Nanobody mutations against a cadherin domain of human Cadherin-18

A histidine on a strand of this Cadherin-18 domain is the site's most distinctive residue, with a ring that can both hydrogen bond and pack against other side chains. The binder is a 114-residue nanobody. Structures and outcomes alike are computed, not measured, so every verdict on binding is a prediction from a modelled interface.

Target sequence: GWVWNQFFVLEEHMGPDPQYVGKLHSNSDKGDGSVKYILTGEGAGTIFIIDDTTGDIHSTKSLDREQKTHYVLHAQAIDRRTNKPLEPESEFIIKVQDINDNAPKF

Starting nanobody: QVQLVESGGGLVQVGGSLRLSCVVSGSISDILLMGWYRQAPGKRREMVADILSDGDTNYAGSVKGRFTISRDNAKKTSYLQMNNVKPEDTGVYYCRLLSSGGYWGQGTQVTVSS

The predicted pose of the binder on its target:
């Protein structure tokens, strides 16, 4: 099954490379390339790009929390050979964080 | 066994106000997102507003400054306050939520008359 419902991304990414967001992972994925990860929903394919083999998601654009505080997306994992779902489709959120709203300090 | 029931829809004059409510019943906890979508005849369903459990909100550009979403976590209820309504706000308004899964209500009609 799926083990998450929320990922985070920092607004106003300054670097030249895409910002890493997180990784979709199915417990059915044995690391042999048999699983295809599919990302749909708000910003999928334009703002958020997935590696359909590894499940890694990157943000390709600088984000502005004043414009949009979160994105609602859908995750699918399918068997490449059979095209059958390996997991129920799951809905999740990518939340845009202010630089000052990074992980809590203790 | 989870049900979402919208209420508060109806006829409203241009420039007027209307408040929609969505009550969630059944065994559900940790509601991450509550939201409202709408669909006008012949158009695709579009997001209007949503609110996370921590209070963060998003609004469609066409409703910013006119509509306000809020939620009462204890009552498992979301509210959409619609002010200064326009003819283009006419449509069926659907409540939704996200927890471990996603859920939708049956919809409530809002009609803005001039």

Numbering is sequential along each chain, not by an antibody scheme. The histidine is target H70, and the site includes strand residues Q6, V72, E91, F92, I93 and K95 and loop residues N5, R65, K68 and T69. The nanobody meets it with L32 and L33 of CDR1, positions 50 to 58 of CDR2, and R96 and L98 of CDR3. All mutations are in the binder, and each trial is compared with the parent sequence, the best design so far.

Trial 1. In the D50->M/D56->Y/R96->K variant, the predicted interaction with the target is greatly weakened. In the parent, D50 hydrogen bonds to target H70, D56 forms salt bridges with target R65 and K95, and R96 pairs with target E91. Lysine keeps the positive charge, but methionine and tyrosine replace small acids with bulkier neutral groups. The variant has no reliable pose, so its contacts are unknown.

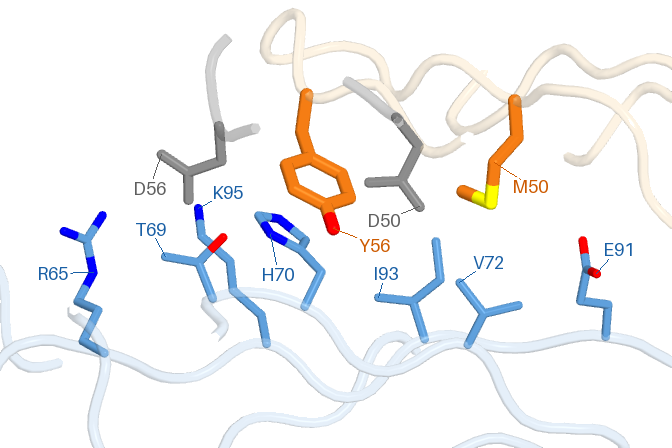
D56->Y and D50->M near target R65, H70 and K95, with old side chains gray, new ones orange and target residues blue. The close-ups each come from a single predicted structure, whose polar contacts are dashed; only those that persist from model to model count as bonds in the text.

Trial 2. What D56->N/N58->Q/R96->K does to predicted binding is weaken it. Asparagine keeps the shape of D56 without the charge that suits target R65 and K95. Glutamine lengthens N58, which hydrogen bonds to target T69 and H70 in the parent. The model settles on no clear arrangement, and the cause stays open.

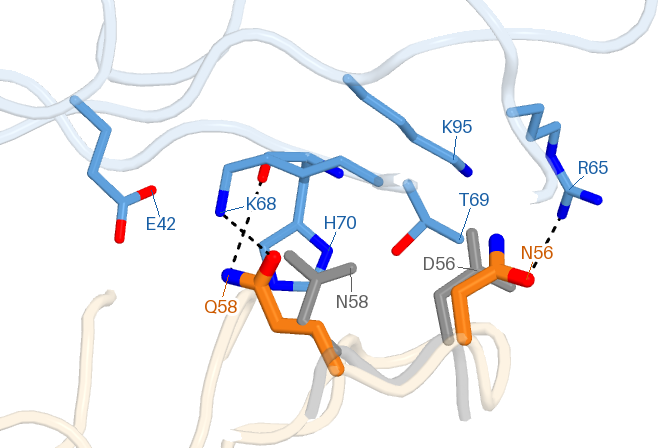
N58->Q and D56->N with target R65, K68, T69, H70 and K95.

Trial 3. The predicted effect of D50->S/N58->S/L98->W is strongly unfavorable. The serines shorten side chains that hydrogen bond to target H70, and tryptophan adds bulk where L98 lies against target E91 and I93. Lost reach or crowding could be responsible, but the pose is too uncertain to tell. The starting design remains the parent.

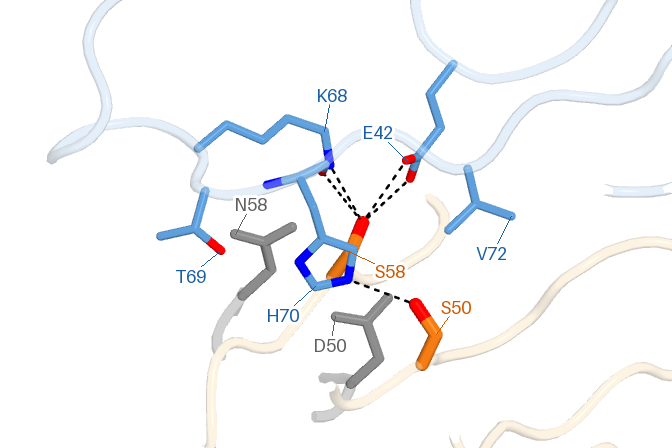
N58->S and D50->S with target K68, T69 and H70.

Trial 4. According to the prediction, R96->K/L98->I makes the binder better at holding the target. K96 keeps the salt bridge to target E91. I98 still rests on E91 but trades target I93 for V72, and binder L32 also leaves I93. These shifts do not clearly explain the gain. Both mutations enter the parent sequence.

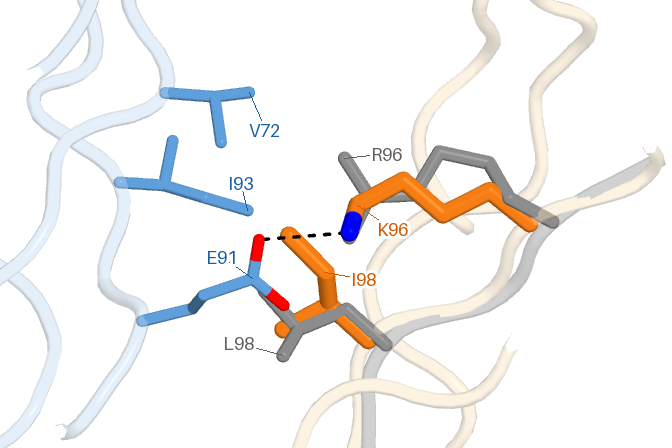
L98->I and R96->K with target V72, E91 and I93.

Trial 5. When T57->N/N58->Q/I98->L is introduced, the modelled complex is tighter. Position 57 gives up its backbone hydrogen bond to target T69 and now only grazes T69 and H70. The longer Q58 keeps a hydrogen bond and packing with H70, and bonds to target K68 instead of T69. The restored L98 lies on target E91 and F92, while binder L32 and L52 gain contact with I93 and L33 loses it.

All these mutations are carried forward, though none can be credited alone. With Q58 and K96 now both in an improved design, D56->N becomes the likeliest suspect in trial 2.

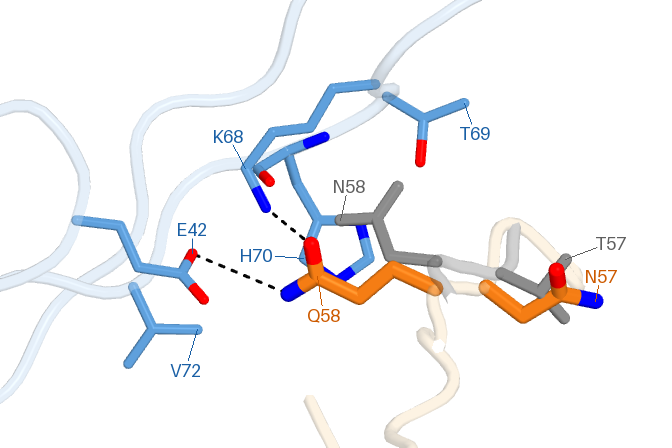
N58->Q and T57->N with target K68, T69 and H70.

Trial 6. In the D56->S/Q58->D/L98->I variant, the computed interaction is much weaker. S56 hydrogen bonds to target R65, but the salt bridges to R65 and K95 are gone. D58 bonds to target T69 and H70 and no longer to K68. I98 covers target V72, E91 and I93, as binder L33 replaces L32 and L52 on I93. Neutral hydrogen bonds seem a poor substitute for charge pairing here.

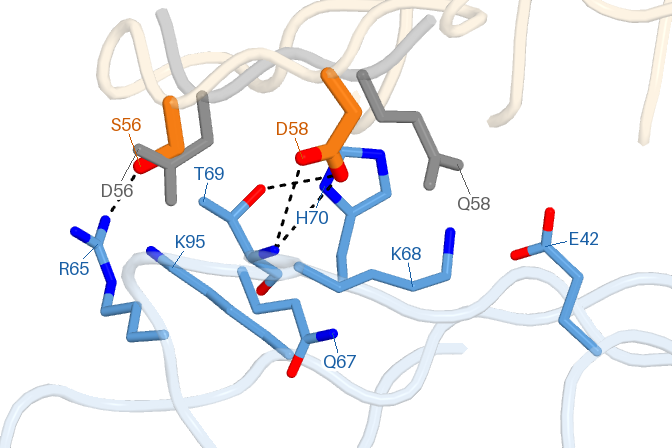
Q58->D and D56->S with target R65, K68, T69, H70 and K95.

Trial 7. What L32->T/D56->G/L98->Y does to predicted binding is weaken it sharply. Smaller, more polar T32 loses leucine's packing on target Q6 and hardly reaches I93. Y98 lies on target V72 and E91, leaving F92. G56 has no side chain to offer R65 or K95, and binder D54 switches from K95 to R65, so K95 loses its acidic partners. Binder L33 gains contact with target H70 and I93 while L52 leaves I93.

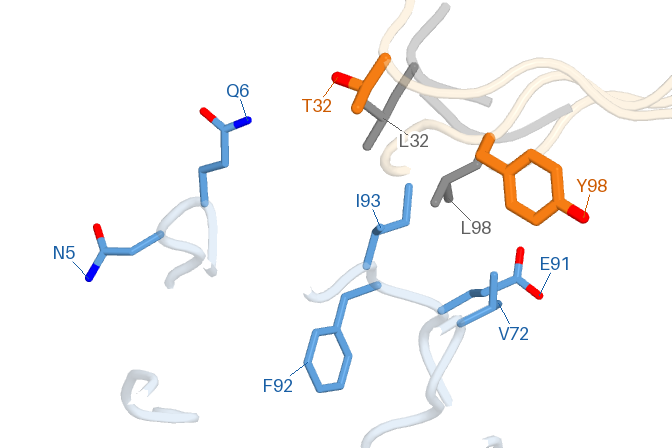
L98->Y and L32->T with target Q6, V72, E91, F92 and I93.

Trial 8. The computed effect of D54->E/D56->E/L98->M is strongly unfavorable. E54 still pairs with target K95, but E56 pairs only with R65 and loses the contact with T69. Charge is unchanged, which suggests that the acid's length matters too. M98 adds target I93 to its contacts, as does binder L33, but L32 comes off Q6 and I93 and L52 comes off I93. The parent from trial 5 stays.

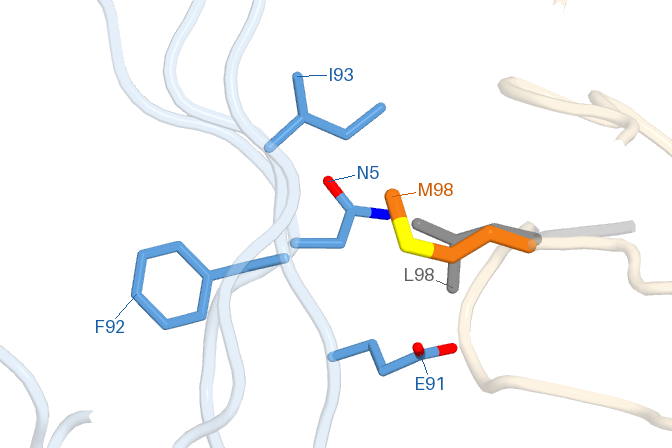
L98->M with target N5, E91, F92 and I93.

Trial 9. According to the prediction, I28->V/L52->M/G102->K improves the binder's hold on the target. Position 28 has no lasting target contact before or after. Flexible, nonpolar M52 stays on target H70 and I93 but leaves K95, and binder L98 moves from target F92 to I93. In CDR3, where G102 made no stable contact, K102 lies against target E91 and forms a salt bridge with it, joining K96. That added pairing is a plausible source of the gain, though it is not tested alone. This variant becomes the parent sequence.

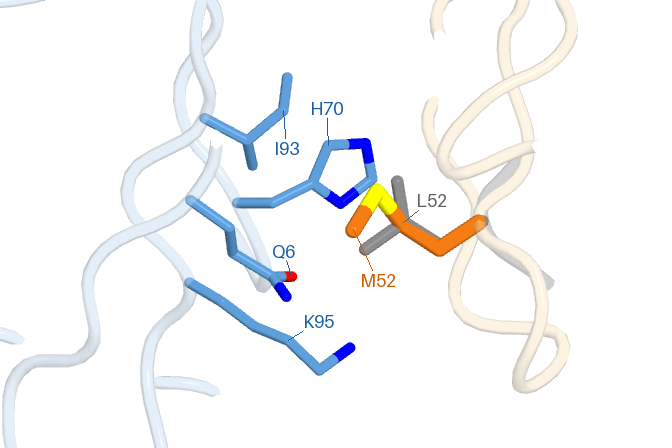
L52->M with target Q6, H70, I93 and K95.

Trial 10. When D50->E/L98->V/S99->A is introduced, the modelled complex is far weaker. E50 keeps the hydrogen bond to target H70, but the shorter V98 only brushes E91 and I93, and A99 loses the backbone hydrogen bond that S99 makes to target N5. Binder K102 loses its salt bridge, D56 leaves target T69, and Q58 releases K68. New hydrogen bonds from N57 and Q58 around T69 and H70 apparently do not make up for a looser CDR3.

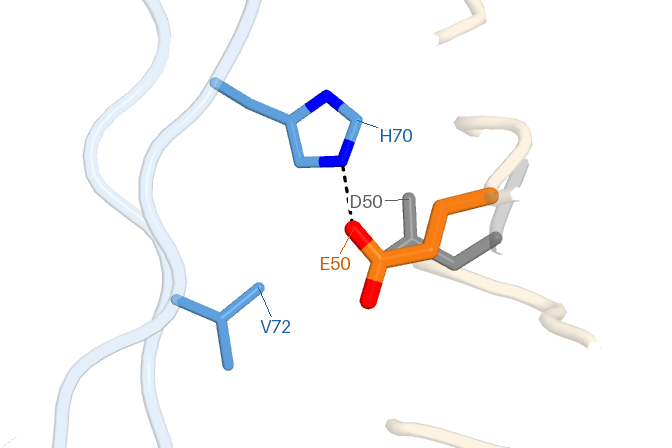
D50->E with target H70 and V72.

Trial 11. In the L32->Q/D56->Q/L98->N variant, the predicted interaction is greatly weakened. Polar amides replace the leucines that cover target I93, and another replaces the acid paired with R65 and K95. Both nonpolar packing and charge pairing probably suffer, although no dependable pose confirms it.

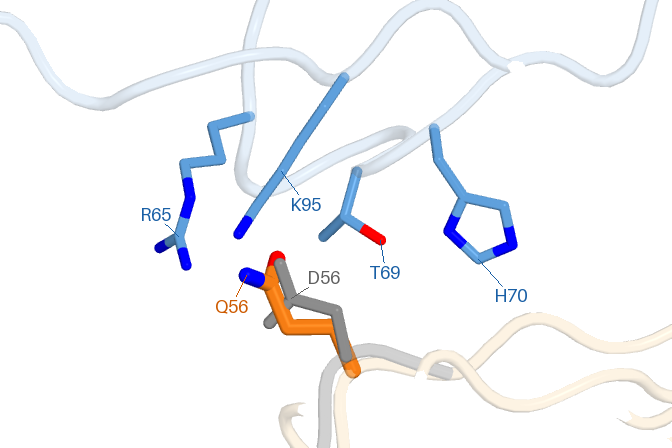
D56->Q with target R65, T69, H70 and K95.

Trial 12. What D56->S/N57->T/Q58->N does to computed binding is weaken it considerably. Positions 57 and 58 return to their starting residues. T57, like N57, only skims target T69 and H70, and N58 holds H70 but not K68. S56 again offers R65 a hydrogen bond in place of the salt bridges to R65 and K95. Binder L32 also slips off target Q6 and I93.

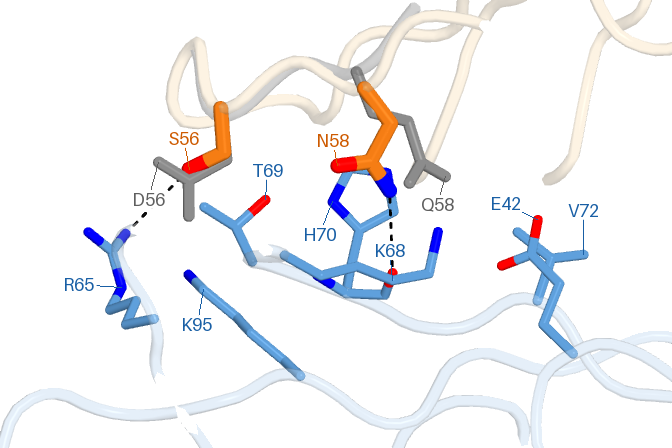
Q58->N and D56->S with target R65, K68, T69, H70 and K95.

Trial 13. The predicted effect of M52->F/D56->S is strongly unfavorable. A rigid ring replaces the methionine lying on target H70 and I93, and the charge facing R65 and K95 is removed. No trustworthy pose emerges. Since S56 also appears in other poor variants, this says little about phenylalanine itself.

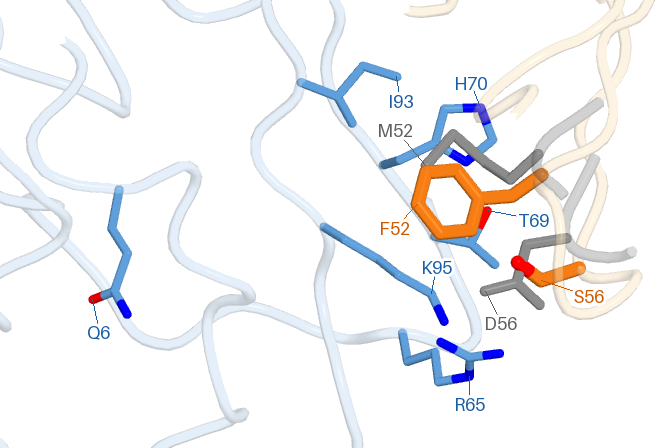
M52->F and D56->S with target R65, H70, I93 and K95.

Trial 14. According to the prediction, D56->H/K96->L/K102->H leaves the binder much worse at holding the target. Leucine and a mostly neutral histidine replace the lysines paired with target E91, and H56 offers no negative charge to R65 and K95. The binder's placement is uncertain, but the loss of complementary charge in both CDR2 and CDR3 is a likely explanation.

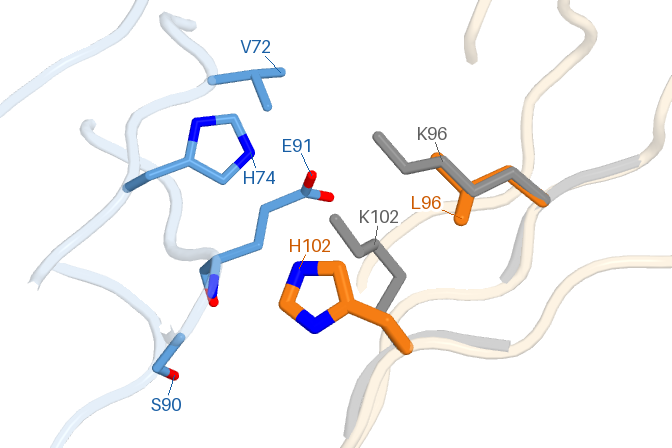
K102->H and K96->L, laid onto the parent's pose, with target V72, H74, S90 and E91.

Trial 15. When M52->S/D56->Y/N57->Q is introduced, the complex is predicted to be far weaker. Serine has little nonpolar surface for target H70 and I93, and tyrosine cannot supply the salt bridges of D56. N57 has only a glancing contact to lose. The model finds no convincing pose, so the effects cannot be separated.

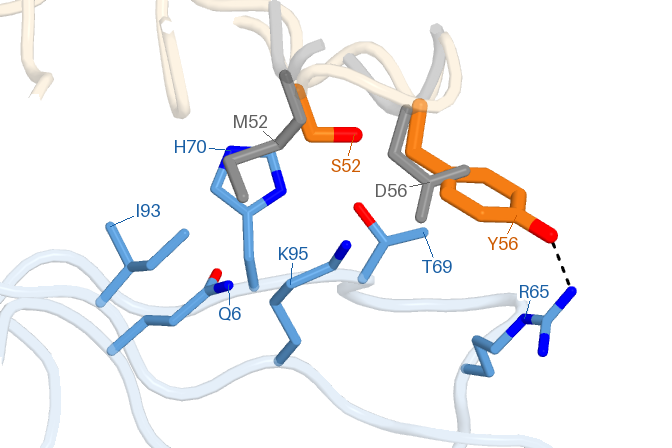
D56->Y and M52->S with target R65, H70, I93 and K95.

Trial 16. In the L32->F/D56->G variant, the modelled interaction is much weaker. F32 keeps leucine's contacts with target N5 and Q6 but misses I93, and G56 is almost out of touch with R65, T69 and H70. Binder D54 picks up R65, as in trial 7, and L33 reaches H70. A neighboring acid does not seem enough to cover for these losses.

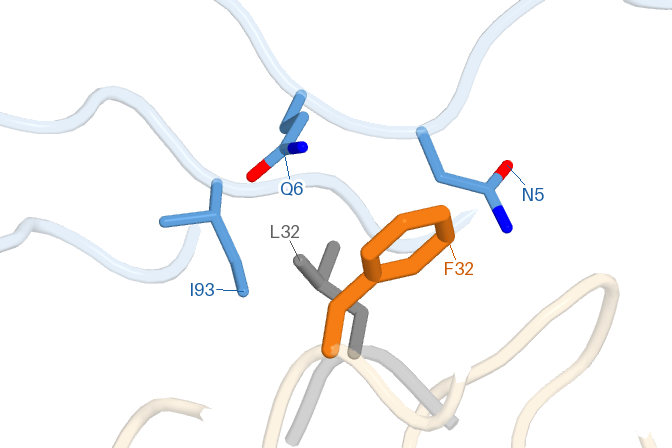
L32->F with target N5, Q6 and I93.

Trial 17. What D54->L/D56->S/L98->M does to predicted binding is weaken it severely. The acids that pair with target R65 and K95 are both removed, while methionine keeps position 98 nonpolar. With no well-defined pose, the lost charges are a likely but unconfirmed cause.

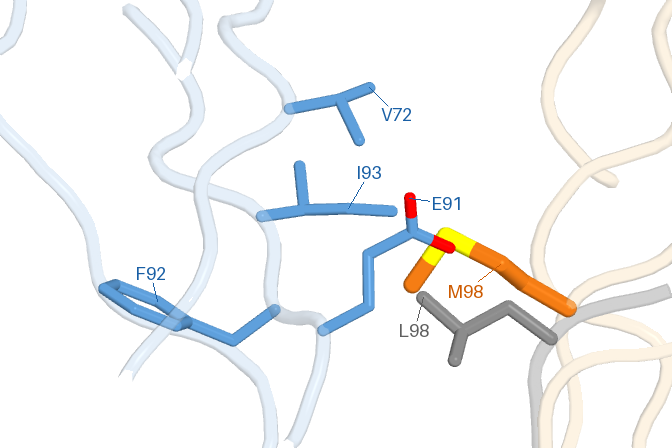
L98->M with target V72, E91, F92 and I93.

The best design is the parent sequence from trial 9, which differs from the start by I28->V/L52->M/T57->N/N58->Q/R96->K/G102->K. It is predicted to bind far better than the starting nanobody, with moderate confidence in the modelled interface.

Final sequence: QVQLVESGGGLVQVGGSLRLSCVVSGSVSDILLMGWYRQAPGKRREMVADIMSDGDNQYAGSVKGRFTISRDNAKKTSYLQMNNVKPEDTGVYYCKLLSSGKYWGQGTQVTVSS

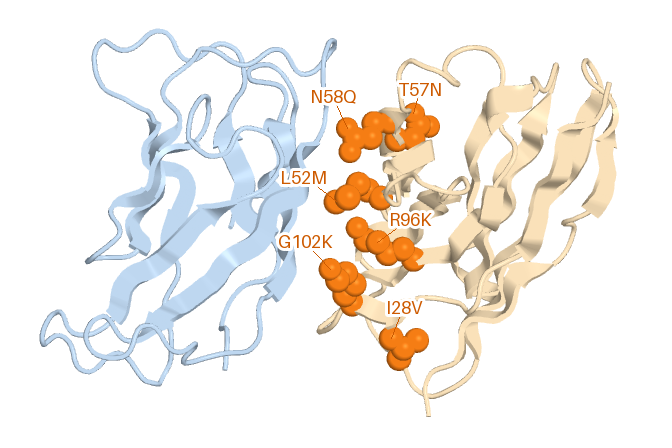
The whole final complex, with the target pale blue, the binder pale orange and side chains that differ from the start as orange spheres.

Against this target, the predictions favor complementary charges around a nonpolar patch. Binder D56 pairs with target R65 and K95, supported by D54 on K95, while K96 and K102 pair with target E91. Every variant that replaces D56 fares worse, even with glutamate, although each carries other mutations too. Target H70 is best served by hydrogen bonds from D50 and Q58, with Q58 also reaching K68. Target I93 is covered by medium-sized nonpolar side chains, L32, L33, M52 and L98, and the backbone of S99 bonds to target N5.

The predictions argue against neutralizing or lengthening the acid at 56, replacing D50, or removing the positive charges facing E91. Small, polar or aromatic residues at 32, 52 and 98 appear only in poorer variants. Because mutations always come in groups, these preferences are inferences from combinations.